Target, a helix-turn-helix domain-containing protein from Enterobacterales: MTTSYKNITEKAVRSIGSVSAVARKFNFKSSQSVANWIIRNRVPSERVIKLCEFGGWNVTPHELRPDLHPTPTSGIPVQDIPRAQRESE

Starting binder, a nanobody (VHH): QLQLVESGGGLVQPGGSLRLSCEASGSISSIYFAAWYRQAPGKQRELVAWITSSGRINYADSVKGRFTISRDNAKNTVYLQMNSLRPEDTAIYYCAAFTISPEGATTHWGKGTPVTVSS

Here is the predicted structure of the unmutated complex.
Amino acid sequence: MTTSYKNITEKAVRSIGSVSAVARKFNFKSSQSVANWIIRNRVPSERVIKLCEFGGWNVTPHELRPDLHPTPTSGIPVQDIPRAQRESE
Amino acid sequence: QLQLVESGGGLVQPGGSLRLSCEASGSISSIYFAAWYRQAPGKQRELVAWITSSGRINYADSVKGRFTISRDNAKNTVYLQMNSLRPEDTAIYYCAAFTISPEGATTHWGKGTPVTVSS
């Protein structure tokens, strides 16, 4: 059967690896904070972009916290070379 | 490379319906979300609707309840069903796909399909 996640936060974490692996990327002493993010389905605002970046944007800040990132590209670096004209939103 | 081809535009009377299609080819597995934008003469391009690869959807307020975005993964196609069309919906409609790498997002645009809503 296909992979199923409890919530979008688990998908974001599993895009990187185990709960422990993610905790190590954030230099946390234990994996408890990351496990709690999944349980509550809520990543603290200051961790959202970095978590998504670690996962290669497989889950975007918009998907993870739409209350903080209301547009699809919010929090994602724009790769604009070689663009003739920049498009926002 | 990723390519997007829109179709389904045309001339329609107010109250009518159109279904726009955006077929993607090439590196489609890298698409994280697709969107429809529109641009009327003399106006800025505006977001109409978007859909993510996980199925999250959003609409501009001006089109809620009238337009429906959907995706057919077997056909690599994103649709915009436009019902109850009004003259103010007249615009060129653009499909956009956003691909993501560890370095960030890249936007890919179709050429656009014109929609005219007029008596």

In the starting complex, binder F33 (CDR1), W50 (CDR2) and F98 (CDR3) gather around P72 and T73 in a target loop. From CDR3, I100 rests against target W57, and A105 forms backbone hydrogen bonds with target P77 and Q79. Residues are numbered sequentially along each chain, not by an antibody scheme.

All structures and effects described here come from computation, not from experiment. Each variant is built on and compared with the template, the best design so far.

## Variant 1: Y32R

Problem: What follows when Y32R puts a long, positive side chain in place of a CDR1 aromatic?

Solution: Predicted binding is about the same. Y32 has no stable partner, whereas R32 forms a salt bridge with target E63 and hydrogen bonds to the backbone of target W57 and N58. The cost of desolvating and ordering an arginine may offset these bonds. The starting design remains the template.

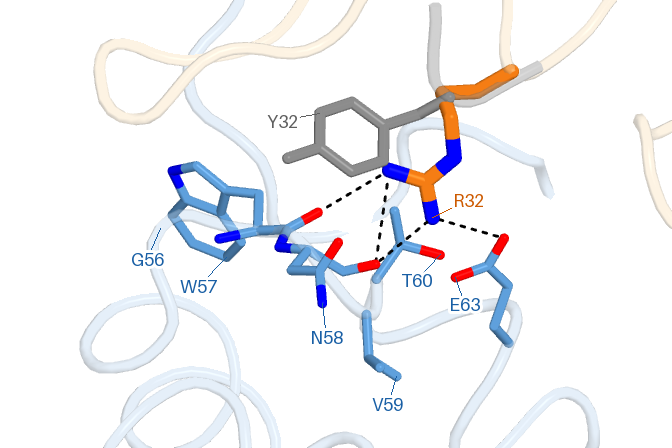
Y32R near target W57, N58 and E63, with the old side chain gray, the new one orange and target residues blue. In every panel, a dashed line is a polar contact in that particular model; the text goes by what most predictions agree on, which may be fewer bonds.

## Variant 2: R56N/S101R

Problem: R56N/S101R removes an arginine from CDR2 and adds one to CDR3. How does it rank?

Solution: It ranks lower. In the template, R56 grazes target H62 and P66, and S101 grazes target G56 and W57. The variant cannot be placed reliably, so lost reach at 56 and added bulk at 101 both remain possible causes.

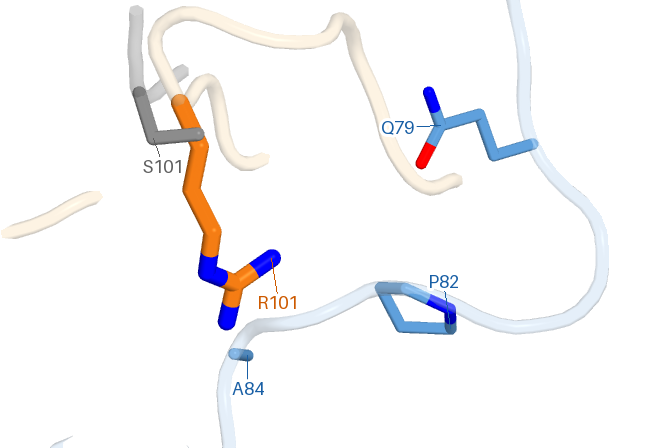
S101R with target Q79, P82 and A84.

## Variant 3: S101V/G104A

Problem: How does the calculation treat S101V/G104A, which makes two small CDR3 residues more hydrophobic?

Solution: The pair is strongly disfavored. S101 lies at the edge of target G56 and W57, and G104 lightly touches target W57, I76 and P77. The variant has no dependable binding geometry. The loop may need serine's polarity or glycine's flexibility, but the two changes are not separated.

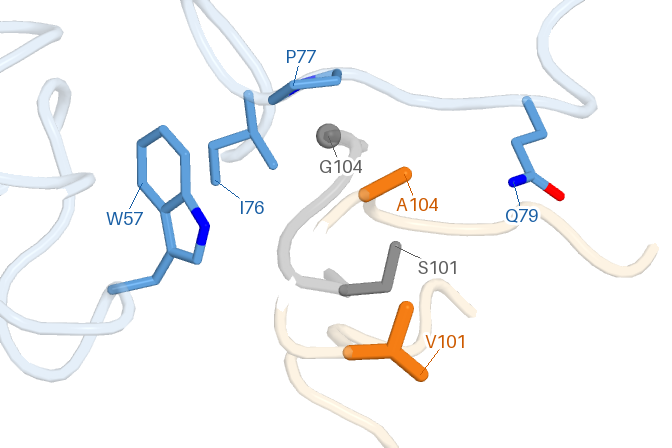
S101V/G104A with target W57, I76, P77 and Q79.

## Variant 4: A105S

Problem: A105S adds a single hydroxyl to CDR3. Does it matter?

Solution: The variant is expected to be a weaker binder. A105 pairs with the backbone of target P77 and Q79. Serine could in principle do the same, yet the modelled complex becomes uncertain. A hydroxyl may be poorly accommodated beside the nonpolar target residues I76 and V78.

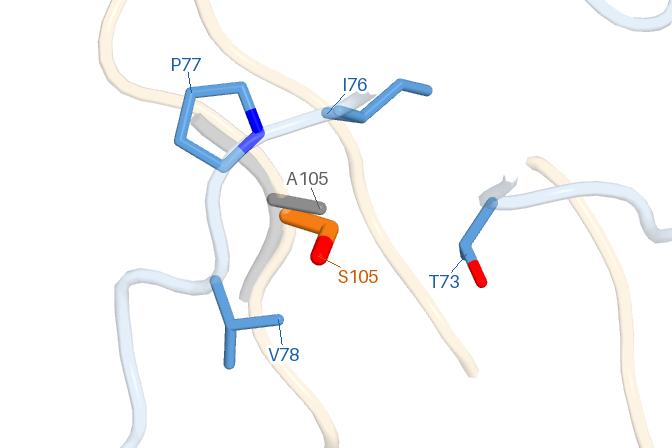
A105S with target T73, I76, P77 and V78.

## Variant 5: Y32S/T106H

Problem: What comes of Y32S/T106H, which takes a ring out of CDR1 and puts one into CDR3?

Solution: Predicted binding is weaker. Y32 has no lasting contact, and T106 only brushes target Q79. With no reliable placement for the variant, the contacts do not explain the loss.

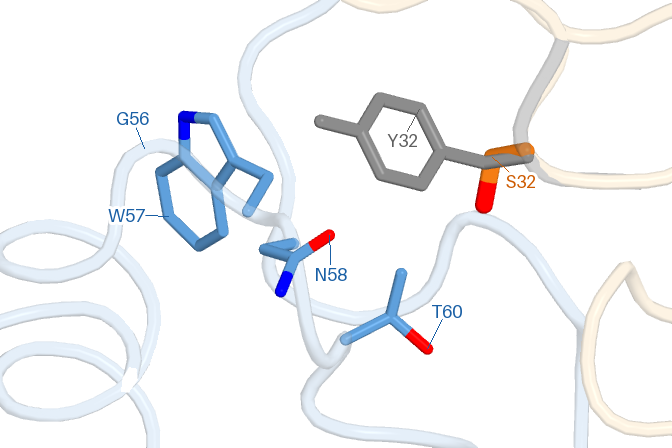
Y32S, overlaid on the template's pose, with target G56, W57, N58 and T60.

## Variant 6: G104R

Problem: G104R exchanges a CDR3 glycine for a large, charged residue. Where does it rank?

Solution: It ranks far lower. G104 skims target W57, I76 and P77, and with arginine no convincing complex emerges. Variant 3 also replaces this glycine and falls sharply, which suggests that the position needs minimal size or unusual backbone freedom.

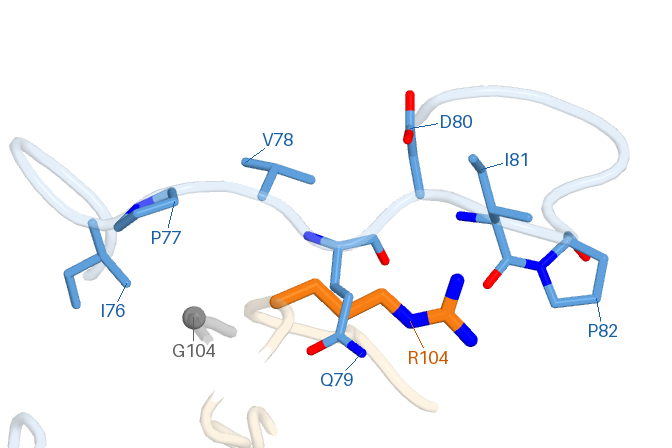
G104R, overlaid on the template's pose, beside target I76 through P82.

## Variant 7: S54D/I100V

Problem: S54D/I100V adds a negative charge to CDR2 and trims a CDR3 side chain. What is the effect?

Solution: The calculation disfavors it. S54 has no regular partner, while I100 packs against target W57. Valine may cover that indole ring less well, but the variant's pose is uncertain and the aspartate could also be responsible.

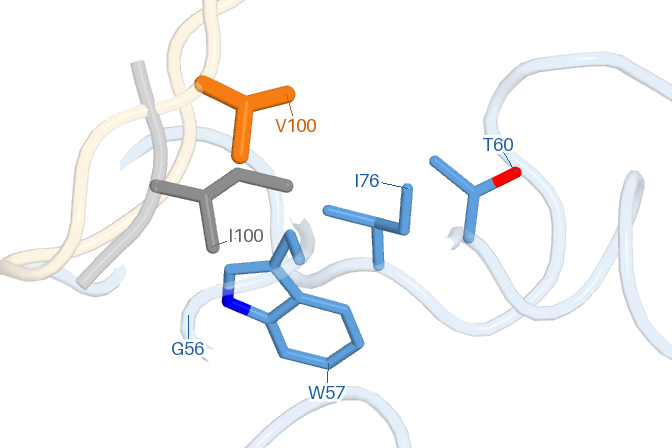
I100V with target G56, W57, T60 and I76.

## Variant 8: Y32R/T107R

Problem: How does Y32R/T107R fare, with a new arginine in both CDR1 and CDR3?

Solution: Predicted binding is much stronger, and this variant becomes the template. Neither original residue holds the target steadily. R32 again reaches target E63 and the backbone of target W57 and N58. R107 forms a salt bridge with target D80 and pairs backbone to backbone with target Q79 and I81, while binder H108 gains packing against I81.

Since Y32R alone is neutral, the gain points to T107R, possibly in cooperation with R32. The salt bridge plausibly holds CDR3 along the target strand, extending the pairing that begins at binder A105.

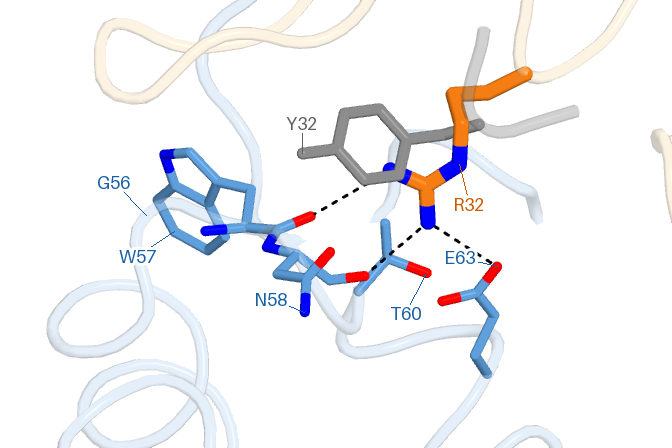
Y32R with target W57, N58, T60 and E63.

## Variant 9: P102R

Problem: What happens when P102R replaces a rigid CDR3 proline with arginine?

Solution: The rank is essentially unchanged, and the template stays. Both residues hydrogen-bond to target W57 through their backbone, which probably explains why the side chain matters little.

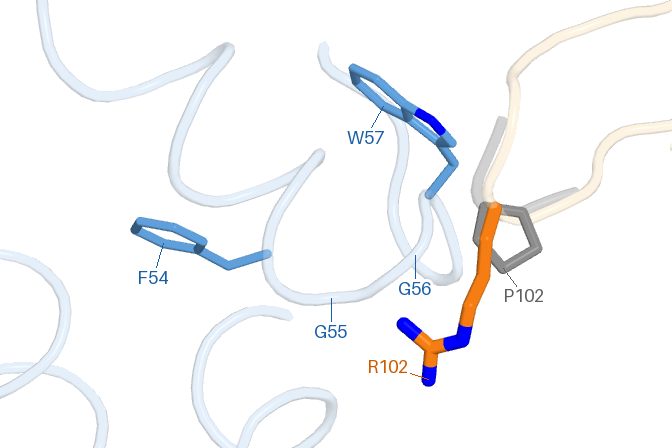
P102R with target F54, G55, G56 and W57.

## Variant 10: R56H/A105L

Problem: R56H/A105L shortens a CDR2 side chain and enlarges one in CDR3. How does it compare?

Solution: It is expected to bind more weakly. In the template, R56 packs against and hydrogen-bonds to target H62. H56 does neither, and binder T52 also loses its packing on target P72. L105 keeps the backbone bonds and adds contact with target T73, I76 and V78. The CDR2 losses seem to outweigh that addition, although leucine could itself shift the binder.

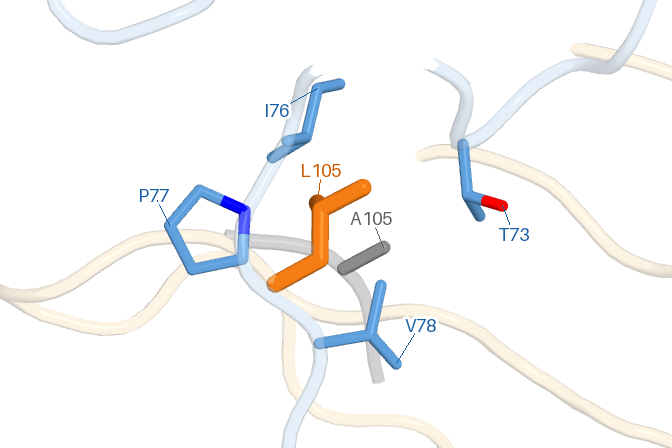
A105L with target T73, I76, P77 and V78.

## Variant 11: A34T/P102R

Problem: What does A34T/P102R do by combining a CDR1 threonine with the arginine of variant 9?

Solution: Predicted binding holds level, so neither change is kept. Binder position 34 has no persistent contact either way. R102 retains the backbone bond to target W57 and leans on target G56. Binder W50 and A105 gain packing on target H62 and V78, respectively. Extra contacts evidently need not raise the rank.

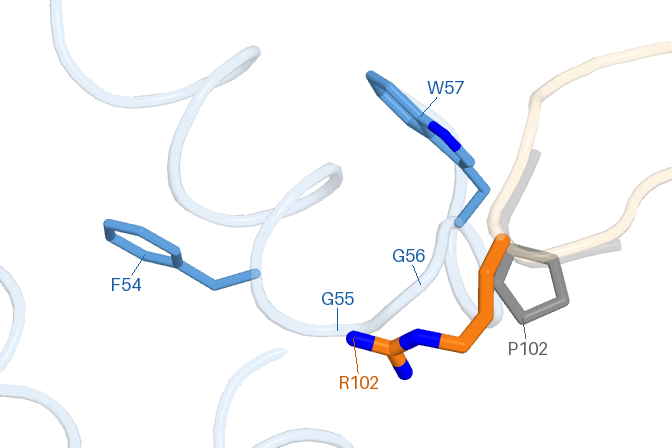
P102R beside target F54 through W57.

## Variant 12: N58G

Problem: N58G removes a side chain from the binder's CDR2. What is the result?

Solution: The calculation favors it, and it becomes the template. Neither asparagine nor glycine engages the target steadily, but binder W50 gains packing on target H62. Glycine may let CDR2 settle more comfortably. However, the same contact appears in variant 11 without benefit, so it is at most a partial explanation.

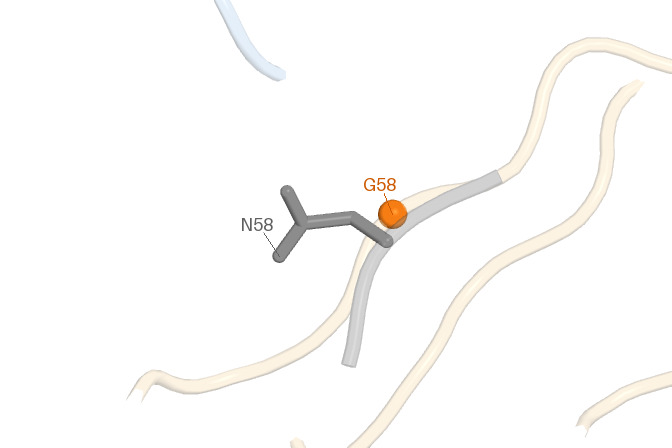
Binder N58G, with no target residue near enough to draw.

## Variant 13: W50M/I100S

Problem: How does W50M/I100S rank, with a flexible methionine in CDR2 and a small polar serine in CDR3?

Solution: It ranks far lower. W50 spans target H62, T71 and P72, and I100 covers target W57. The variant has no trustworthy pose. Shrinking both side chains probably costs nonpolar packing, although the share of each is unknown.

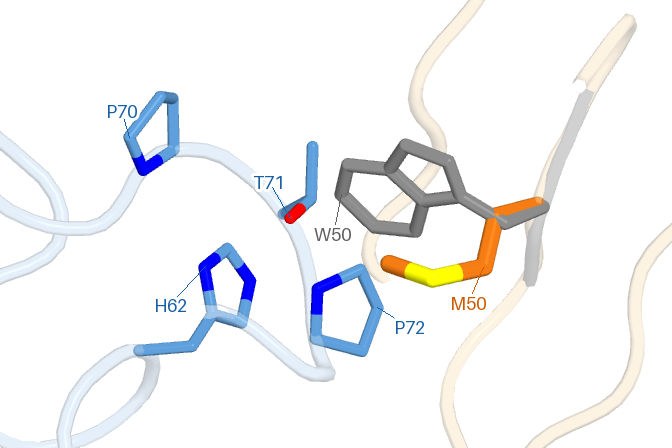
W50M, overlaid on the template's pose, with target H62, P70, T71 and P72.

## Variant 14: E103V

Problem: E103V trades a CDR3 negative charge for a branched hydrophobic group. What follows?

Solution: The calculation shows no real preference, and the template stays. E103 only grazes target W57 and P77, and V103 does likewise while also brushing target Q79. The position appears too peripheral for this exchange to count.

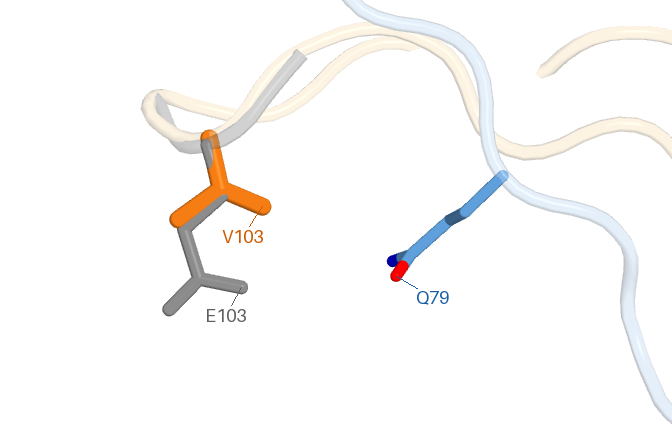
E103V with target Q79.

## Variant 15: R107W/H108M

Problem: What is the effect of R107W/H108M, which makes the end of CDR3 more hydrophobic?

Solution: Predicted binding is much weaker. R107 packs against target V78, pairs with the backbone of target Q79 and I81, and bridges to target D80. H108 now makes only slight contact with I81. The variant cannot be positioned with confidence. Loss of the salt bridge is a likely cause, though H108M may contribute.

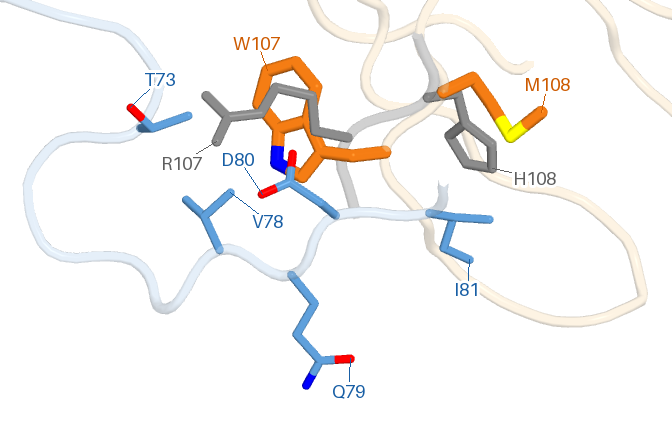
R107W/H108M, overlaid on the template's pose, with target V78, Q79, D80 and I81.

## Variant 16: F33E/P102R

Problem: F33E/P102R places a negative charge in CDR1 and a positive one in CDR3. How does it fare?

Solution: It is disfavored and is not kept. F33 packs against target P72 and T73, whereas E33 retains only P72. R102 preserves the backbone bond to target W57. Because P102R is neutral on the previous template, F33E is the probable cause, as a carboxylate is a poor substitute for a ring lying against proline.

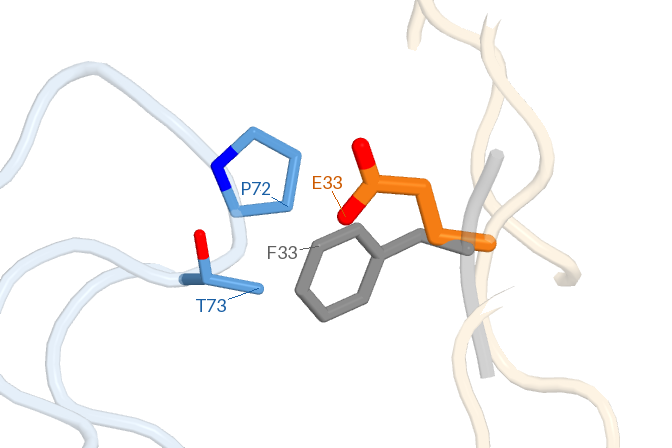
F33E with target P72 and T73.

## What the predictions favor

The best design carries Y32R/N58G/T107R and ranks far above the start, with a confidently modelled interface.

Final sequence: QLQLVESGGGLVQPGGSLRLSCEASGSISSIRFAAWYRQAPGKQRELVAWITSSGRIGYADSVKGRFTISRDNAKNTVYLQMNSLRPEDTAIYYCAAFTISPEGATRHWGKGTPVTVSS

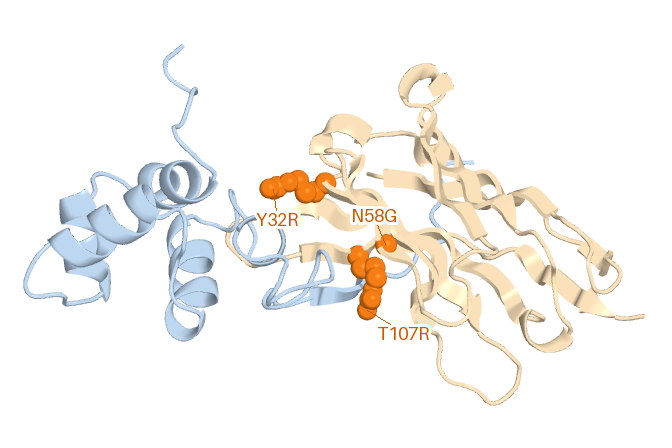
The whole final complex, with the target pale blue, the binder pale orange and side chains that differ from the start as orange spheres.

The predictions favor a CDR3 that runs along target P77 to I81, paired through the backbones of binder A105 and R107, with the arginine meeting target D80. In the final model, binder T106 packs against target I81, and framework residues W109 and L4 hydrogen-bond to target D80 and R83, respectively.

They also favor keeping the binder aromatics F33, W50 and F98 around target P72 and T73, and a sizeable hydrophobic residue, I100, on target W57. Long, positive side chains serve nearby: binder R56 reaches target H62, and R32 reaches target E63, though R32 brings no gain alone. Glycine is preferred to asparagine at binder position 58.

The changes to avoid, by these calculations, are replacing binder G104, adding a hydroxyl at 105 and, judging from paired changes, giving up F33, W50, R56, I100 or R107. Binder positions 34, 102 and 103 accept the changes tried with little predicted effect.